# Nanobody design against a RelE/ParE family toxin

The target was a type II toxin-antitoxin system RelE/ParE family toxin.

Target sequence: MAELNFHPSIYQEVQEAYSWYEQQAAGLGEVFIGELEAACESIRSLPETWPKFGKRTRRFLLTKFPYAVVYTPSTSTCHVVAVELNRFAVASKPGSFPRDQVD

Starting nanobody, numbered sequentially along the chain: EVQLVESGGGVVQPGGSLRLSCAASGFSFSNYAMSWVRQAPGKGPEWVSYIPFLIDLPRYADSVKGRFTISRDNSKNTLYLQMNSLRPEDTALYYCAKPVTGYGITDFTLSSQGTLVTVSS

Backbone model:
């Protein structure tokens, strides 16, 4: 059973996504958080089952939301490096969720 | 083996305060949301409070909002419930719970003895 280690920027990105979904409908952000935390449980339980995404990364796609959890498995730890929205819009602007990070 | 051990209960007068602790072991505590649940005599379990692990967003039942504060210390694998302005109707056996799902507000499994809080004159 792997332990999850989250890149520090993920906590703010999750907060921003939560806030955006709550503005769309009361309680929708809570459903988003629940599915995201359940995705983390799936990754923790079966870290090498989910589709490869890059050279060293794998991607777990959420079912009800256009988000993915991107992570790098290692011996005893999964390093979660992104919680990603599919980018929309011309000129690569994030759709309704900001994906442009300071780092 | 997952273990949750509650402590900090006792007998207090109405208006008093108690701080409950829940020591967790056997799982990666920082990777799970956690809940407090209580069971009053002759009643079924009642959800009290919830704290996610990816976002600082504590949630409370209406009956305890403004009086109770849930918190966690991941470095100590410990969940807390600060209970202020206690009322007789808060008398119950209090449990911490690791939710079945990631948001666990409505789904919980009681796996411990709990800690008894009695609010009476």
């Amino acid at each position: 059973m792997a332990e999850l280690n989250f890149h520090p920027s993920i906590y703010q990105e999750v907060q921003e996504a939560y806030s955006w979904y709550e503005q769309q409908a009361a309680g929708l952000g809570e459903v988003f958080i629940g599915e995201l935390e359940a995705a983390c449980e799936s990754i923790r339980s079966l870290p090498e089952t989910w589709p490869k995404f890059g050279k060293r990364t794998r991607r777990f796609l959420l079912t009800k939301f256009p988000y993915a959890v991107v992570y790098t498995p290692s011996t005893s730890t999964c390093h979660v490096v992104a919680v990603e929205l599919n980018r929309f819009a011309v000129a690569s602007k994030p759709g309704s969720f900001p994906r442009d990070q300071v780092d | 083996e997952v273990q949750l051990v509650e402590s900090g209960g006792g007998v207090v007068q109405p208006g008093g305060s108690l701080r409950l602790s829940c020591a967790a072991s056997g799982f990666s505590f920082s990777n799970y949301a956690m809940s407090w649940v209580r069971q009053a005599p002759g009643k079924g379990p009642e959800w009290v409070s919830y704290i996610p692990f990816l976002i600082d967003l504590p949630r409370y039942a209406d009956s305890v909002k403004g009086r109770f504060t849930i918190s966690r210390d991941n470095s100590k694998n410990t969940l807390y419930l600060q209970m202020n302005s206690l009322r007789p109707e808060d008398t119950a056996l209090y449990y911490c719970a690791k939710p079945v799902t990631g948001y666990g507000i409505t789904d919980f499994t009681l796996s411990s003895q709990g800690t008894l809080v009695t609010v009476s004159s």

None of these binders was made or tested; all structures and binding effects are computed predictions.

## The target's L4 backbone and the patch around F6

In the modelling, N31Y appeared to compromise binding severely. The binder's N31 had hydrogen-bonded to the backbone of target L4 and rested against L4 and R44, whereas the variant could not be placed reliably. The ring probably could not fit where the small amide had made its bond.

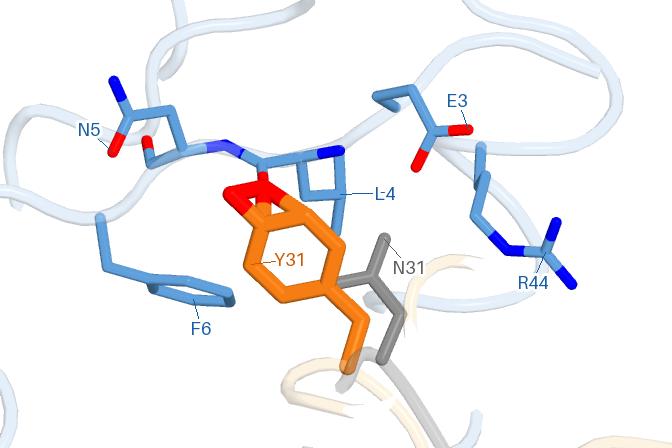
N31Y near target L4, F6 and R44, with the old side chain gray, the new one orange and target residues blue. The close-ups each come from a single predicted structure, whose polar contacts are dashed; the text follows the consensus of the predictions, so the two can differ.

With F53G, the binder was predicted to hold the target far less avidly. F53 had lain against target F6, E37 and C40, and no dependable binding mode emerged without it. Glycine presumably left that surface uncovered.

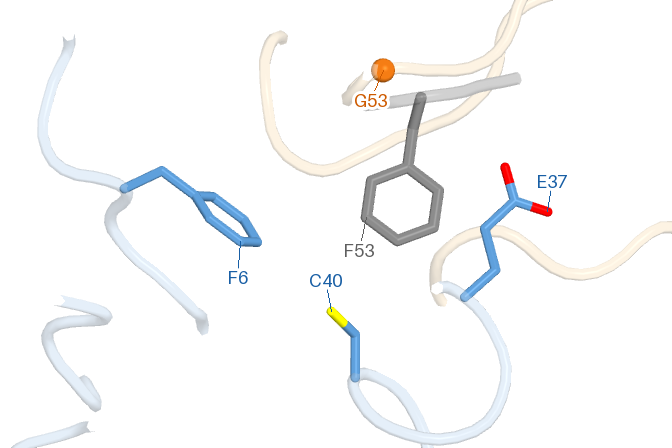
F53G beside target F6, E37 and C40.

The prediction for P52N was, in a word, neutral. Asparagine kept proline's contact with target I33 and added a hydrogen bond to target E37, as did binder Y50. However, binder L54 lost its contacts with E37, so gains and losses may have cancelled.

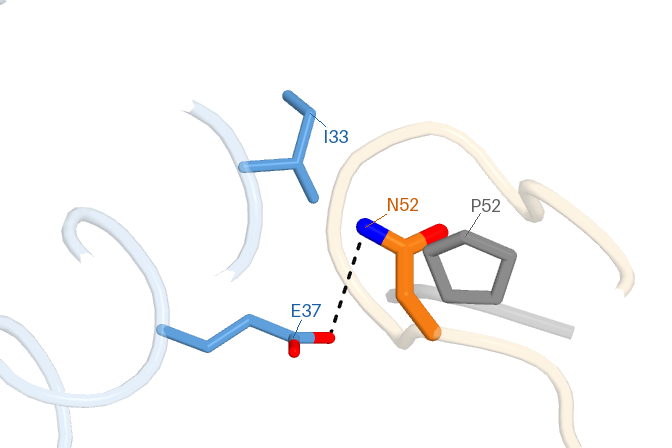
P52N beside target I33 and E37.

The sequence containing F53Y was computed to bind with about unchanged tightness. Tyrosine still met target F6 and E37, though not C40, and binder L54 again let go of E37. Keeping an aromatic ring seemed to be enough.

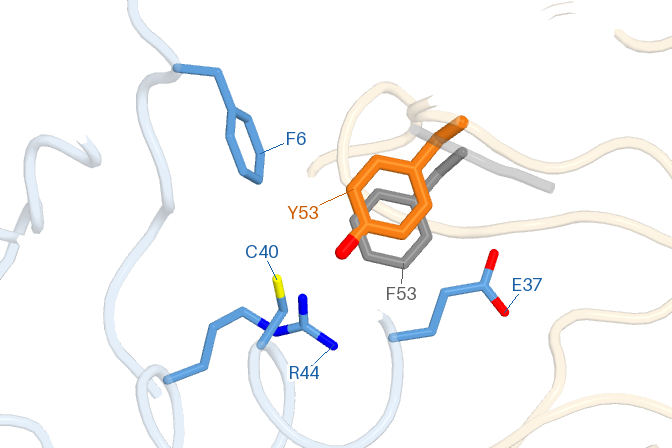
F53Y among target F6, E37, C40 and R44.

Predicted binding by the L54Y variant trailed far behind that of the incumbent, still the starting design. L54 had nestled among target F6, Y11, L36 and E37, with a backbone hydrogen bond to E37. The variant had no reliable pose, suggesting that this largely hydrophobic pocket could not take a longer, polar-tipped ring.

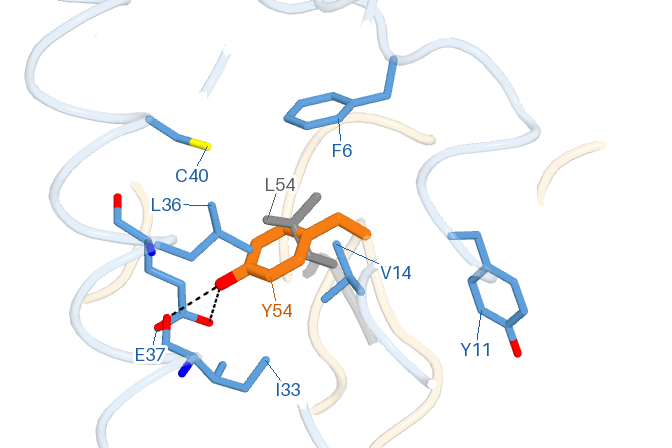
L54Y among target F6, Y11, L36 and E37.

## CDR1 and CDR2, facing target E3, F6 and R44

According to the calculations, Y32D appeared to boost binding, and the variant became the incumbent. Tyrosine had touched and hydrogen-bonded to target R44; aspartate formed a salt bridge instead. A negative charge was likely the better partner for that arginine.

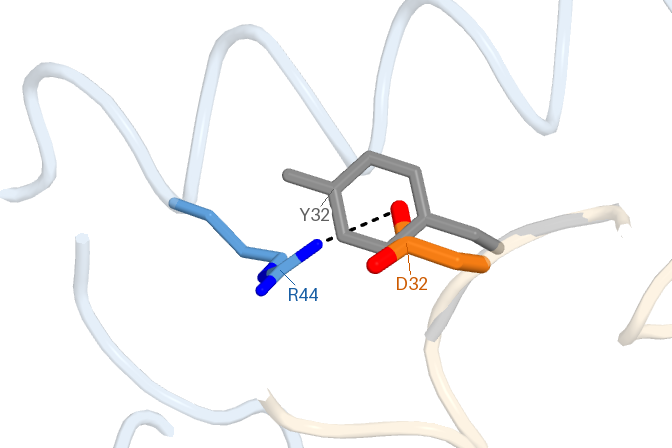
Y32D beside target R44.

With D32Y, A33P and P52K together, the binder was expected to bind less avidly. Position 32 traded its salt bridge to target R44 for the earlier hydrogen bond and packing. P33, like alanine, only grazed target E37, while K52 kept the contact with target I33 and added E37. The lost bridge was a plausible cause, but the variant did not separate the three mutations.

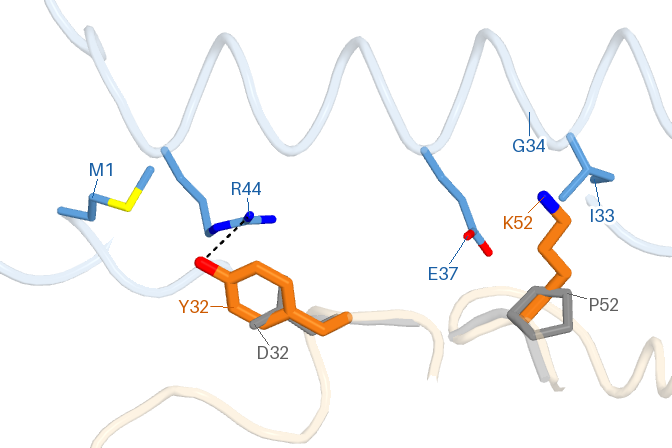
P52K and D32Y near target I33, E37 and R44.

For L54Y, now on the D32 background, the prediction came down to two words: much worse. Leucine's fit against target F6, Y11, L36 and E37 again gave way to an uncertain placement. The salt bridge elsewhere apparently could not compensate.

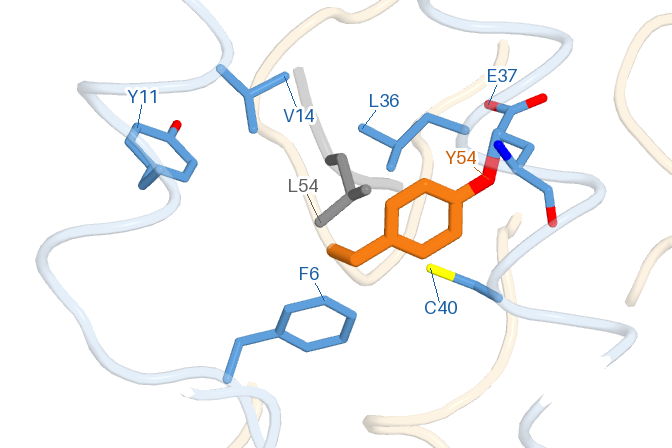
L54Y surrounded by target F6, Y11, V14, L36 and E37.

The sequence containing S28T, N31V and F53L was predicted to bind far more loosely. S28 had touched target E3, N31 had met L4 and R44, and F53 had covered F6, E37 and C40; the variant gave no trustworthy complex. Valine cannot form asparagine's side-chain hydrogen bond, which may have contributed, though N31V was never tried alone.

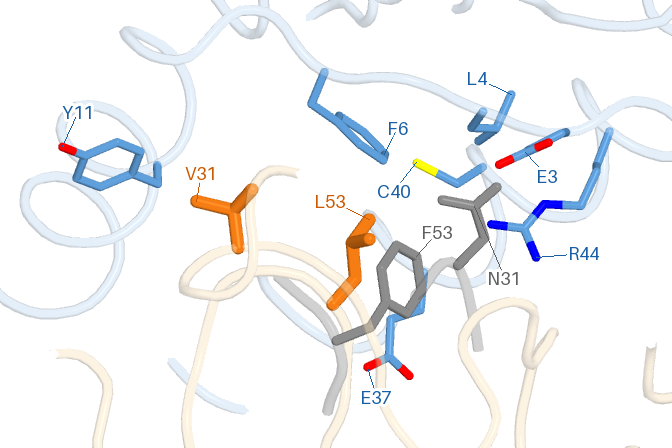
F53L and N31V near target L4, F6, E37, C40 and R44.

Computed binding by the single F53L variant trailed that of the incumbent. Leucine reached the same target residues, F6, E37 and C40, but its neighbours' contacts changed. Binder P52 lost target I33 and binder L54 lost target E37, despite gains such as a hydrogen bond from binder R59 to target Y18. Taken with the glycine and tyrosine results, this suggested that the site preferred a flat aromatic ring.

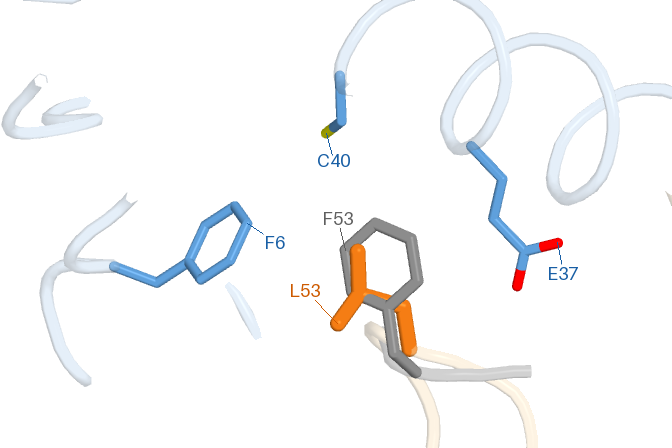
F53L against target F6, E37 and C40.

In the models, S28T alone appeared to strengthen binding, and it joined D32 in the incumbent. Serine and threonine both lay against target E3, so the contacts did not explain the gain.

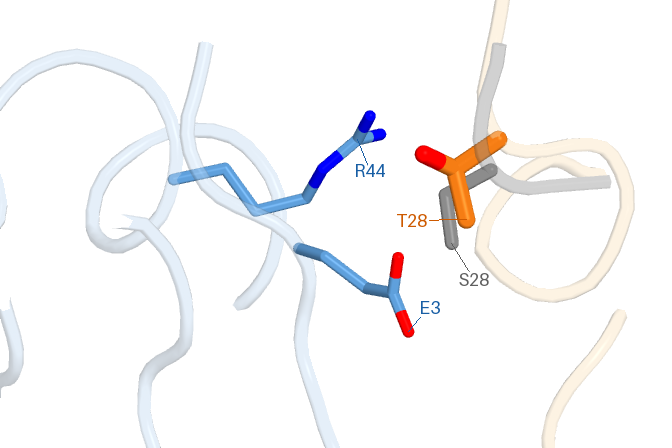
S28T near target E3 and R44.

## CDR3 and the target's acidic helix

With T101S, G102A and Y103R, the binder was predicted to bind more avidly, and all three were carried forward. S101 only brushed target E41, where threonine had made fuller contact, but positions 102 and 103 gained steady contacts they had lacked. A102 settled against target E37 and A38 and made a backbone hydrogen bond to E41. R103 formed a salt bridge with target E35 and also touched A38.

A close approach of like charges between binder D32 and target E41 disappeared too. A positive charge and a small methyl group plausibly suited this glutamate-rich helix, but no single mutation could be credited.

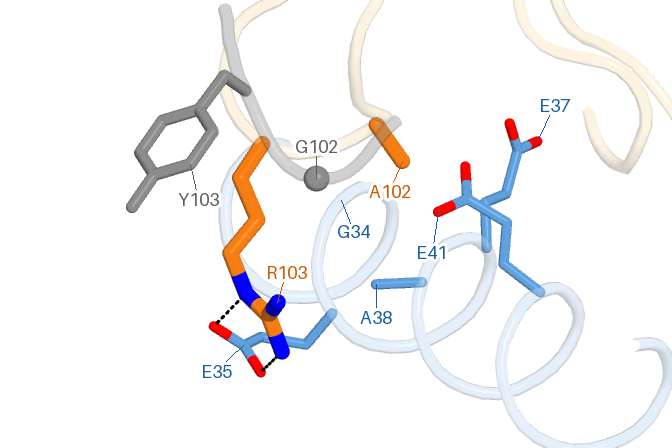
G102A and Y103R near target E35, E37, A38 and E41, with the old binder laid onto the new pose.

## CDR1 and its neighbouring loops

Summed up briefly, D32Y alone was predicted to be far worse. Tyrosine touched and hydrogen-bonded to target R44 but gave up the salt bridge, and binder A102 lost target A38. A backbone hydrogen bond gained between binder N31 and R44 did not make up for this, again pointing to the value of the charge pair.

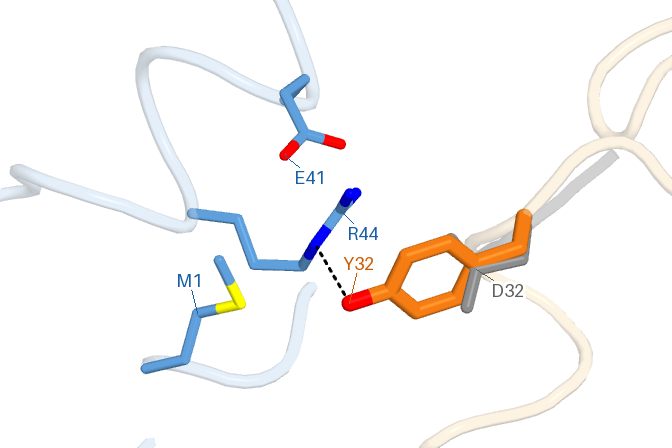
D32Y near target M1, E41 and R44.

The sequence containing A33L bound more loosely in the prediction. Leucine made scarcely any contact with target E37, just like alanine. Binder A102 shifted its packing from target E37 to E41, and binder Y50 gained a hydrogen bond to target E30. The extra bulk may have disturbed nearby loops without adding useful contact of its own.

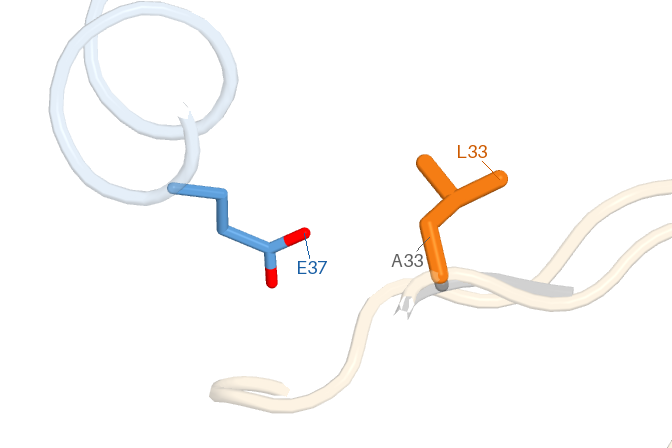
A33L beside target E37.

Modelled binding by the D32W variant fell far short of the incumbent's. Tryptophan leaned on target R44 but could not form the salt bridge. As with tyrosine, aromatic contact seemed a poor substitute for opposite charge.

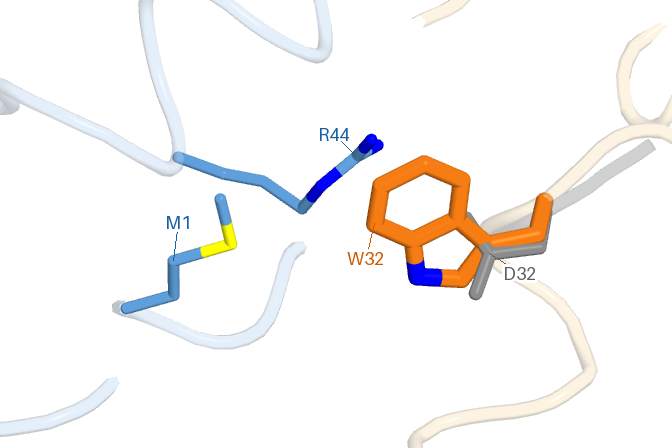
D32W near target M1 and R44.

By the calculations, T28W appeared to be neutral, and threonine stayed. Tryptophan kept the contact with target E3, and binder N31 gained a backbone hydrogen bond to target R44. The position seemed to have room for bulk without rewarding it.

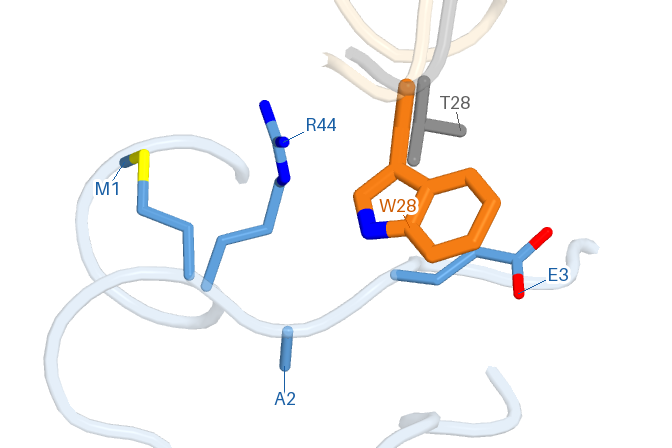
T28W near target M1, A2, E3 and R44.

With A33L, P52R and V100P, the binder was expected to hold the target less avidly. R52 kept proline's contact with target I33 and added salt bridges to E30 and E37, while binder Y50 hydrogen-bonded to target E30. Position 33 still hardly reached target E37, and position 100 made no steady contact before or after. A33L had been unfavorable alone, so it may have masked any benefit from the bridges, but the other two mutations were not isolated.

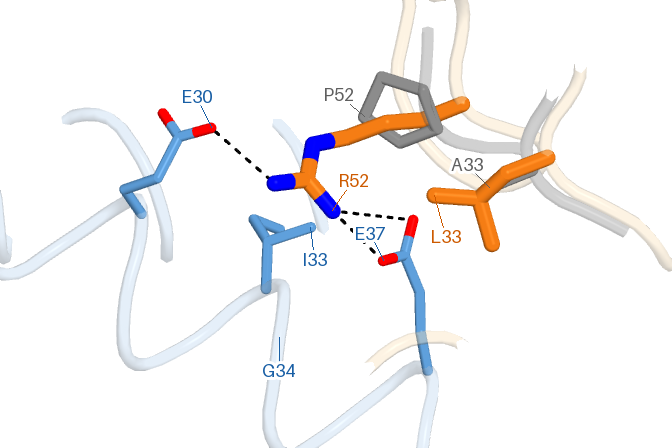
P52R and A33L near target E30, I33 and E37.

## The whole interface

The best design carried S28T, Y32D, T101S, G102A and Y103R. It was predicted to bind far better than the starting nanobody, and its interface was modelled with confidence.

Final sequence: EVQLVESGGGVVQPGGSLRLSCAASGFTFSNDAMSWVRQAPGKGPEWVSYIPFLIDLPRYADSVKGRFTISRDNSKNTLYLQMNSLRPEDTALYYCAKPVSARGITDFTLSSQGTLVTVSS

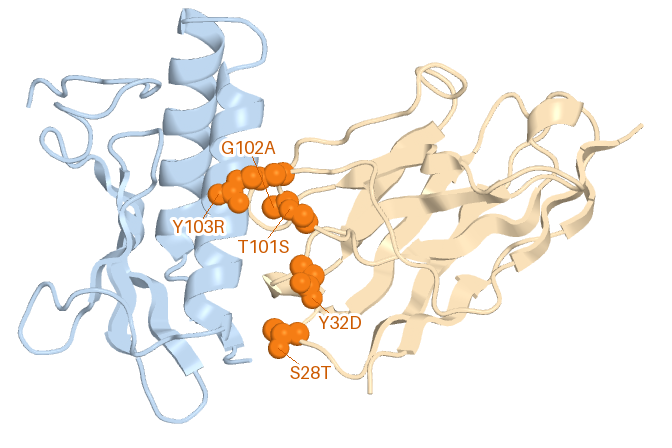
The final complex, with the target pale blue, the binder pale orange and side chains that differ from the start as orange spheres.

The predictions favored a hydrophobic centre in CDR2: an aromatic ring at binder position 53 against target F6 and E37, and leucine at 54 among target F6, Y11 and L36. Position 52, on target I33, accepted proline or asparagine. Binder I55 and L57 covered target Y18, and binder R59 paired with target E30, although these three were never varied.

Around that centre, the models favored matched polar partners: asparagine at 31 for the backbone of target L4, and aspartate at 32 for target R44. Threonine was preferred to serine at 28, beside target E3, and tryptophan did about as well as threonine. In CDR3, S101, A102 and R103 were favored as a set, placing a small side chain on the target's helix and a positive charge at its E35.

The predictions argued against tyrosine at 31 or 54, aromatic residues at 32, leucine at 33, and losing the ring at 53. Added contacts, even salt bridges, did not by themselves ensure better predicted binding.